Designing a nanobody against a bacterial acyl-CoA-binding protein

This site poses a problem of mixed chemistry. On the acyl-CoA-binding protein from Comamonadaceae, helices present greasy leucines and tyrosines among charged lysines, next to a largely polar loop. A binder must cover the oily patches without stranding charges or hydrogen-bonding groups away from water.

The target sequence: MSDLNTAFEAAKEAALNMSERPDNQTLLKLYGLYKQGAHGDNNEPKPGFTDFVASAKWNAWNQCKGMAQDDAKQQYIDMIQELL

The starting nanobody: QVQLQESGGGLVQAGGSLTLSCAVSGLIRLIDVLGWFRQAPGKEREFVAAINTLNGKTYYTDSVKGRFTISRDNAKNTVFLQMNSLKPEDTAVYYCAAAAFLYYDTVYDAPDYYYWGQGTQVTVSS

Predicted complex (target, then binder):
Amino acid sequence: MSDLNTAFEAAKEAALNMSERPDNQTLLKLYGLYKQGAHGDNNEPKPGFTDFVASAKWNAWNQCKGMAQDDAKQQYIDMIQELL
Amino acid sequence: QVQLQESGGGLVQAGGSLTLSCAVSGLIRLIDVLGWFRQAPGKEREFVAAINTLNGKTYYTDSVKGRFTISRDNAKNTVFLQMNSLKPEDTAVYYCAAAAFLYYDTVYDAPDYYYWGQGTQVTVSS
Repeated sequence: MSDLNTAFEAAKEAALNMSERPDNQTLLKLYGLYKQGAHGDNNEPKPGFTDFVASAKWNAWNQCKGMAQDDAKQQYIDMIQELL
Repeated sequence: QVQLQESGGGLVQAGGSLTLSCAVSGLIRLIDVLGWFRQAPGKEREFVAAINTLNGKTYYTDSVKGRFTISRDNAKNTVFLQMNSLKPEDTAVYYCAAAAFLYYDTVYDAPDYYYWGQGTQVTVSS
């Protein structure tokens, strides 16, 4: 197991313990980076228009399309560390 | 960091009603979904109902639609599952669960829920 993957899993758990809730823009960016790091490019169908949260999440992940998984993991880790 | 505690389980006759409660405590600021799952003996844990805490939208598995209602109090510290017209096939351990904004994709999938209660038994006799 690589050091990057270990740090990525640690950041996932650390995020659950943030002292303040980040604003929605920050949360969506974190979500997109997390999904890109964990799963790679978004190939999921776009959700129904009336589900605003699911649509926003889908779009945030889609904006990361093409980013290497390791780059997304590193950006996610860095951003979580900045918010702790 | 988040604790969930179910209550309200018990033995009830078919056709009866029961209300489950789940007390939620701890660092809840990143929790966006509260849900109920159930597990019957020899079966996998299955989705029952969920509520999105930001917008109040509710979700139900097909077999409970029209019979079960998920709700929460104004203080957001307790979620309820009102179970009406109970059937023997509703017999299960019922679990309260919570999902964080960052890590759930859908309210229906148990692996997307990070926090779980210990469960409360519901037994529906014929």

All structures and binding effects here come from computation rather than measurement. Residues are numbered sequentially along each chain, not by an antibody scheme. Each candidate carries one mutation and is compared with the parent, the best design so far. Mutations are always in the binder, whose binding loops are CDR1, CDR2 and CDR3.

Q: Is Arg29 to Val, in CDR1, likely to make the binder stickier?

A: No, likely far less sticky. Arg29 lies against the target's Ser19, Glu20 and Arg21, hydrogen-bonding to the Ser19 backbone and, through its own backbone, to Arg21. Valine cannot make the side-chain bond, which may matter in this parent, but the candidate yields no reliable structure to check.

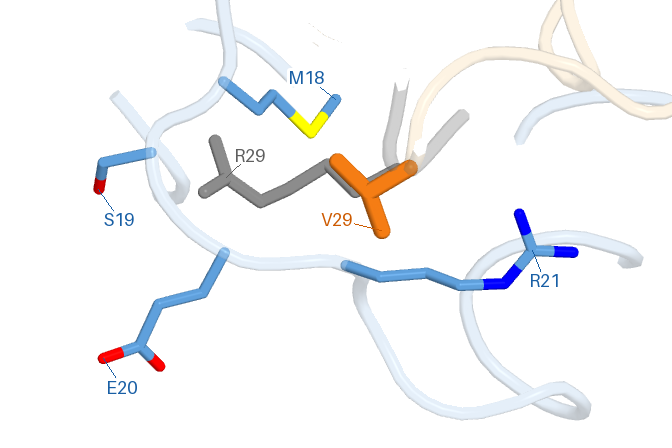
Arg29 to Val, overlaid on the parent's pose by target Met18 to Arg21, with the old side chain gray, the new one orange and target residues blue. Only one of the repeated predictions is pictured each time, with dashes for its possible hydrogen bonds; the text follows the consensus of the predictions, so the two can differ.

Q: Should I prioritize Leu54 to Trp, in CDR2?

A: There is no particular reason to, as predicted binding is about the same. Leucine only grazes the target's Arg21, while tryptophan rests against its Asn24 and Val53. The new contact brings no evident benefit, so Leu54 stays.

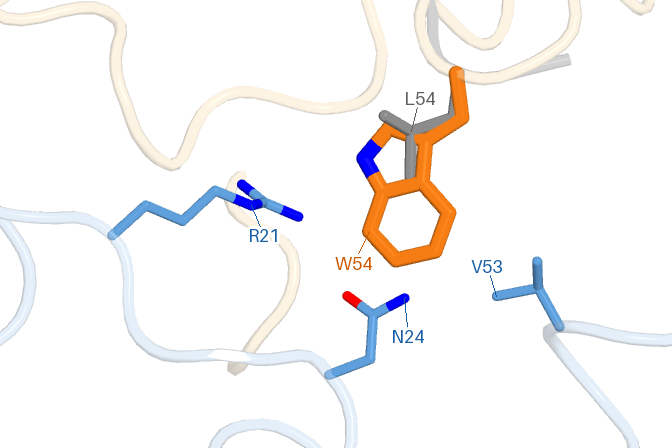
Leu54 to Trp, with target Arg21, Asn24 and Val53.

Q: Does Tyr103 to Leu, in CDR3, weaken or strengthen the association?

A: It is predicted to weaken it greatly, leaving no trustworthy pose. Tyr103 nestles among the target's Lys12, Leu16, Tyr34 and Tyr76, and hydrogen-bonds to Tyr76 and the Lys12 backbone. Leucine is shorter and has neither ring nor hydroxyl, so it probably cannot fill this partly polar pocket.

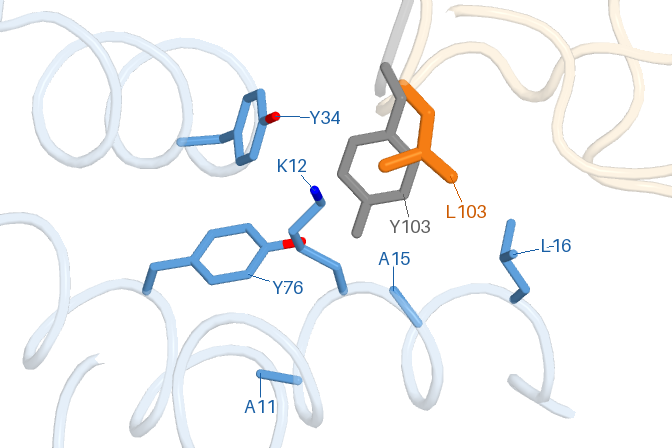
Tyr103 to Leu, with target Lys12, Leu16, Tyr34 and Tyr76.

Q: Is Tyr104 to Asn, in CDR3, likely to make the binder stickier?

A: No, likely much less sticky, and the complex cannot be modelled with confidence. Tyr104's one steady contact is a hydrogen bond from its backbone to the target's Lys57. Asparagine could in principle make that too, so the contacts leave the loss unexplained.

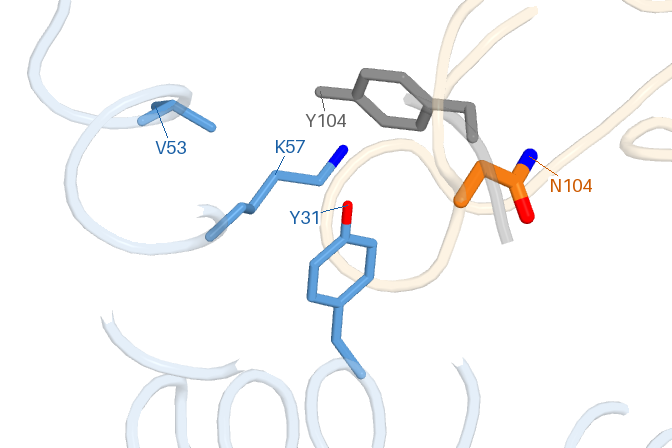
Tyr104 to Asn, with target Tyr31, Val53 and Lys57.

Q: Should I put Asp105 to Arg, in CDR3, high on the list to make?

A: No, deprioritize it: predicted binding falls steeply, with no dependable pose. Asp105 hydrogen-bonds to the target's Tyr31 and forms a salt bridge with its Lys35. Reversing the charge presumably turns that attraction into repulsion.

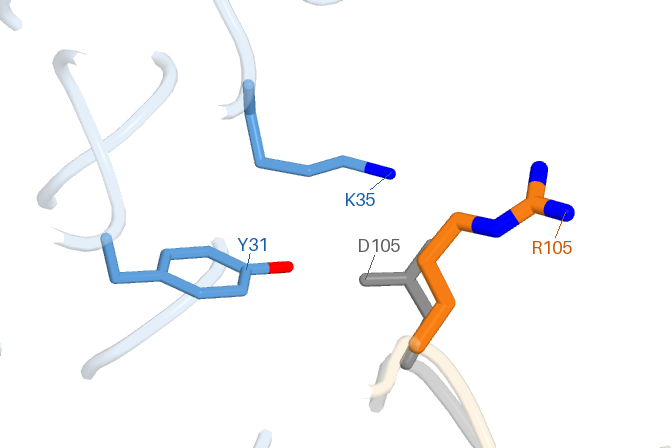
Asp105 to Arg, overlaid on the parent's pose beside target Tyr31 and Lys35.

Q: Does Leu102 to Tyr, in CDR3, loosen or tighten the association?

A: It is expected to loosen it severely. Leu102 sits in a hydrophobic patch formed by the target's Leu27, Leu30 and Tyr31, whereas the tyrosine candidate finds no convincing placement. A longer, rigid ring with a polar tip may simply not fit there.

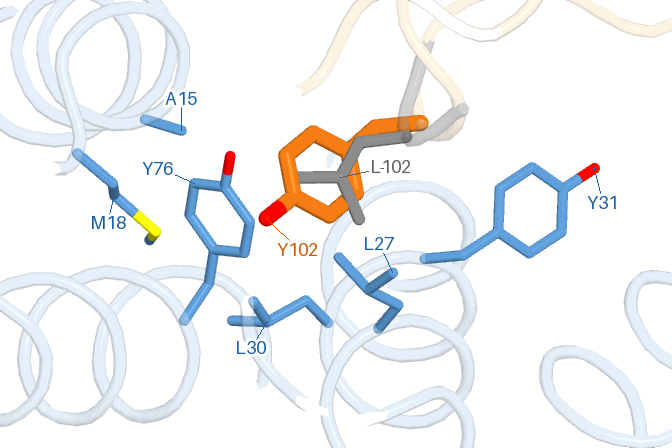
Leu102 to Tyr, with target residues including Leu27, Leu30 and Tyr31.

Q: Would Tyr104 to Gly make the binder stickier?

A: No, likely far less sticky, again without a reliable structure. Glycine retains the backbone atoms that bond to the target's Lys57 but removes the entire side chain. Tyrosine may help hold CDR3 in shape, though its target contacts do not show this.

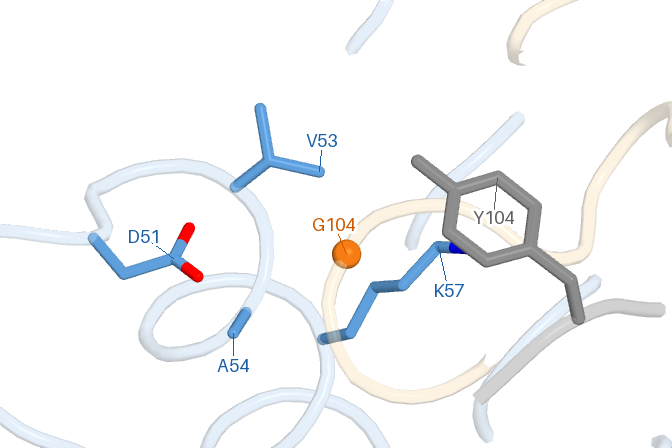
Tyr104 to Gly, overlaid on the parent's pose near target Asp51, Val53, Ala54 and Lys57.

Q: Should I prioritize Ile28 to Asn, in CDR1?

A: Yes, predicted binding rises, and this candidate becomes the parent. Isoleucine has no lasting contact with the target, while asparagine settles against its Leu16. The binder's Leu30 also shifts from the target's Met18 and Arg21 to Ala15, suggesting that the gain involves a reseating of CDR1.

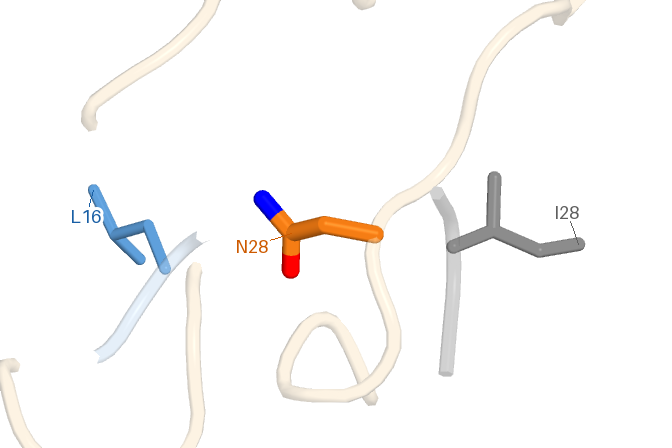
Ile28 to Asn, with target Leu16.

Q: Does Tyr104 to Phe weaken or strengthen the association?

A: The prediction is a large weakening. Only the hydroxyl is removed, and the backbone bond to the target's Lys57 survives, so the contacts offer no explanation. With asparagine, glycine and phenylalanine all faring badly, the position appears to need the whole tyrosine, which stays.

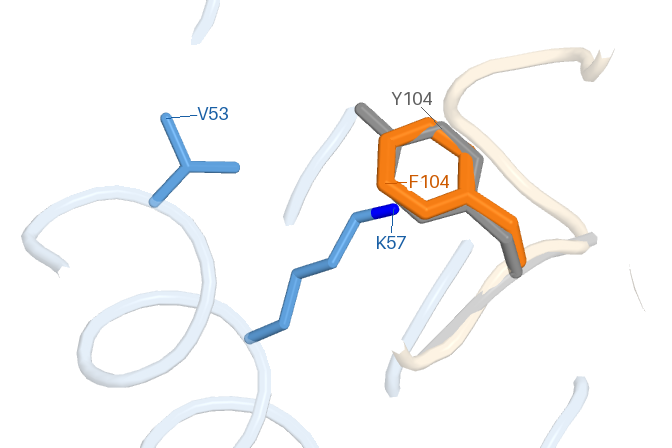
Tyr104 to Phe, with target Val53 and Lys57.

Q: Is Ala100 to Trp, in CDR3, likely to make the binder stickier?

A: No, likely much less sticky. Alanine just brushes the target's Leu16, while tryptophan covers Ala15, Leu16 and Met18. However, the binder's Asn28 loses Leu16, its Arg29 stops packing against Glu20 and Arg21, and its Leu30 regains Met18 and Arg21. The bulky ring seems to push CDR1 out of its new seat.

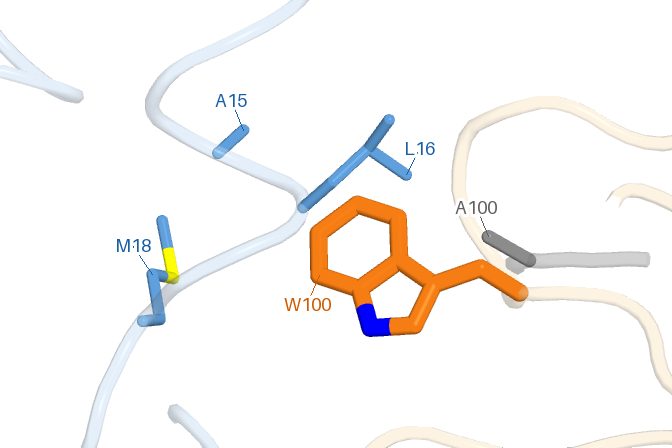
Ala100 to Trp, with target Ala15, Leu16 and Met18.

Q: Does Leu30 to Tyr, in the binder's CDR1, deserve priority?

A: No, computed binding drops sharply. Leucine touches the target's Ala15; tyrosine instead lies against Leu16, Met18 and Arg21 and hydrogen-bonds to the Met18 backbone. Meanwhile the binder's Asn28 loses Leu16 and its Arg29 no longer packs against Ser19. Here too, a large residue apparently gains contacts at its neighbours' expense.

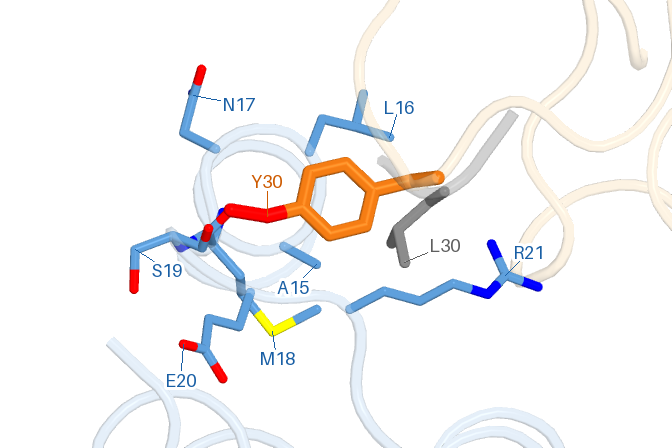
Binder Leu30 to Tyr, with the target stretch from Ala15 to Arg21.

Q: With Asn28 in place, does Arg29 to Val weaken or strengthen the association?

A: It is predicted to strengthen it, and the mutation is carried forward. Valine gives up the target's Ser19 but keeps Glu20, Arg21 and the backbone bond to Arg21. Both it and the binder's Leu30 now reach the target's hydrophobic Met18. The same mutation fared very badly beside Ile28, so its effect depends on that neighbour, perhaps through how the loop sits.

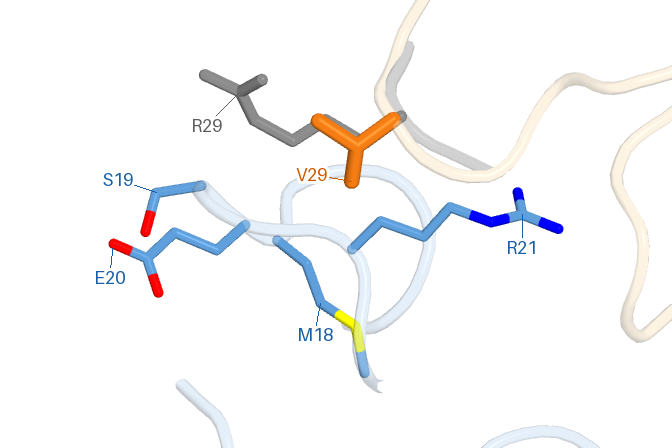
Arg29 to Val, with target Met18, Ser19, Glu20 and Arg21.

Q: Is Tyr114 to Arg, in CDR3, likely to make the binder stickier?

A: Yes, likely stickier, giving a new parent with Asn28, Val29 and Arg114. Tyrosine only leans on the target's Leu16. Arginine's long side chain preserves that contact while its charged tip forms a salt bridge with the target's Glu13, the probable source of the gain.

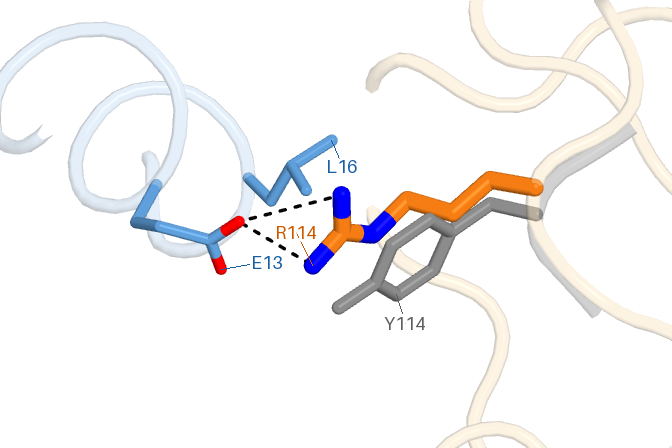
Tyr114 to Arg, with target Glu13 and Leu16.

Q: Should I prioritize Val29 to Pro?

A: Not especially, since modelled binding hardly changes. Proline keeps valine's contacts with the target's Met18, Glu20 and Arg21, including the backbone bond, and adds Ser19. The binder's Asp32 also packs against Arg21. These additions make no clear difference, and Val29 stays.

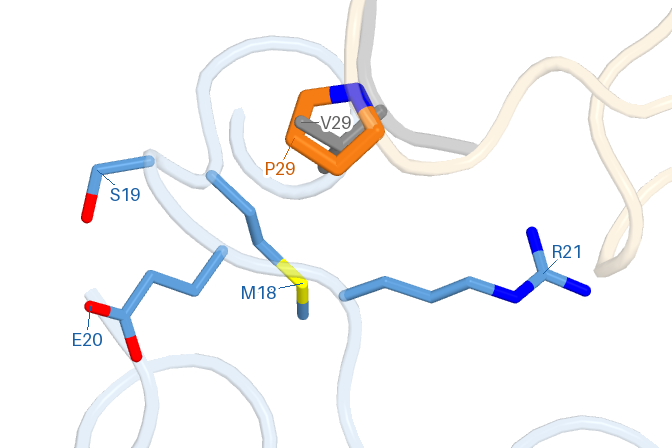
Val29 to Pro, with target Met18, Ser19, Glu20 and Arg21.

Q: Does Asn28 to Ser weaken or strengthen the association?

A: It is expected to weaken it. Serine trades asparagine's packing against the target's Leu16 for a hydrogen bond to that residue's backbone, and the binder's Val29 picks up Ser19. An exposed hydrogen bond competes with water and may not repay the lost packing. Asn28 stays.

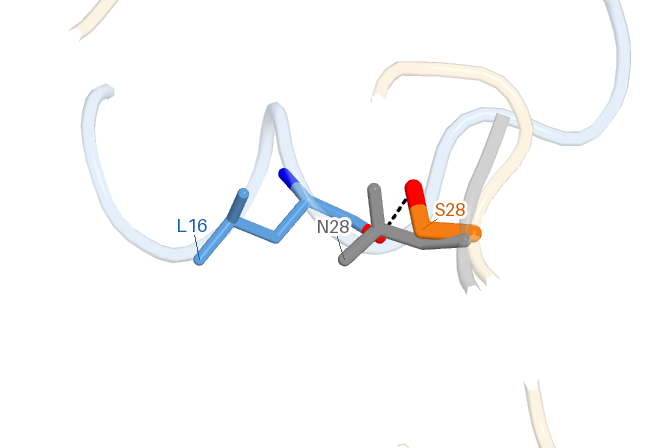
Asn28 to Ser, with target Leu16.

Q: Is Val29 to Ser likely to make the binder stickier?

A: No, likely about as sticky as the parent, which is retained. Serine replaces packing against the target's Met18 with a hydrogen bond to its backbone, while keeping Glu20 and the backbone bond to Arg21. The binder's Asp32 again gains packing on Arg21. In this parent, compact size seems to matter more than polarity at position 29.

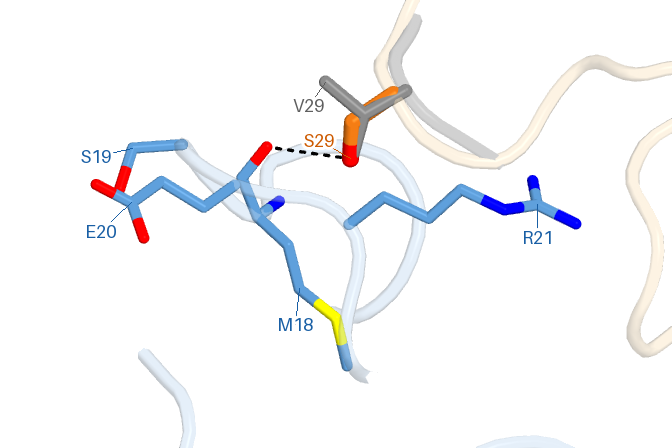
Val29 to Ser, with target Met18, Ser19, Glu20 and Arg21.

Q: Is Ala100 to Ser worth prioritizing?

A: There is no particular reason, as predicted binding is essentially unchanged. Like alanine, serine only skims the target's Leu16. Taken with the tryptophan result, this suggests a position that accepts small side chains but has little room to spare. Ala100 stays.

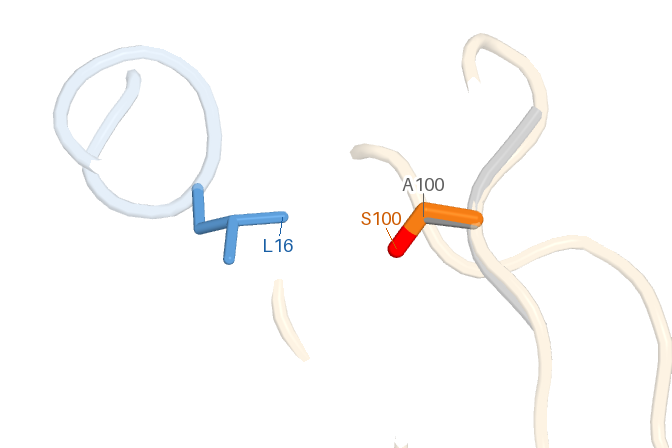
Ala100 to Ser, with target Leu16.

Q: Does Thr106 to Asn, in CDR3, weaken or strengthen the association?

A: It is predicted to do neither appreciably. Neither residue holds a steady contact with the target, so this exchange of small polar side chains probably leaves the interface alone. Thr106 stays.

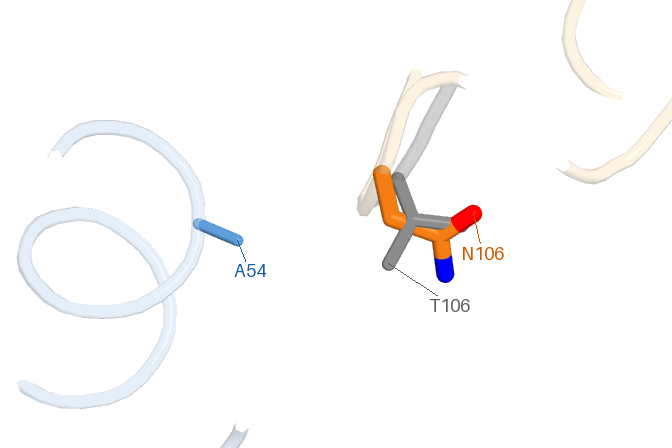
Thr106 to Asn, with target Ala54.

The best design overall combines Ile28 to Asn, Arg29 to Val and Tyr114 to Arg. It is predicted to bind far better than the starting nanobody, with a confidently modelled interface.

Its sequence: QVQLQESGGGLVQAGGSLTLSCAVSGLNVLIDVLGWFRQAPGKEREFVAAINTLNGKTYYTDSVKGRFTISRDNAKNTVFLQMNSLKPEDTAVYYCAAAAFLYYDTVYDAPDYRYWGQGTQVTVSS

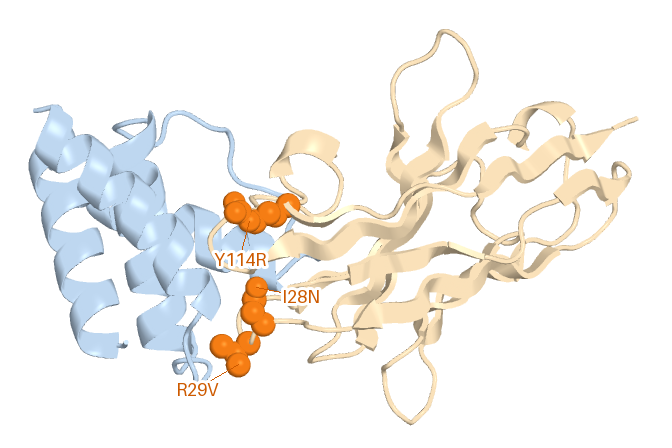
The final complex, with the target pale blue, the binder pale orange and the mutated side chains as orange spheres.

The predictions favor keeping the binder's CDR3 core intact. That means leucine at 102 for the target's Leu27, Leu30 and Tyr31, tyrosine at 103 to pack and hydrogen-bond around Lys12 and Tyr76, tyrosine at 104 beside Lys57, and aspartate at 105 for Tyr31 and Lys35. The binder's Phe101, against the target's Leu27, Leu28 and Lys57, and Asp32, paired with Arg21, also carry the interface but are untested.

Around that core, they favor arginine at binder position 114 to meet the target's Glu13 and asparagine at 28 against Leu16. Once Asn28 is present, they favor a compact residue such as valine, proline or serine at 29, with its backbone bonded to the target's Arg21. They disfavor large aromatics at binder positions 30, 100 and 102, a positive charge at 105, and valine at 29 while Ile28 remains.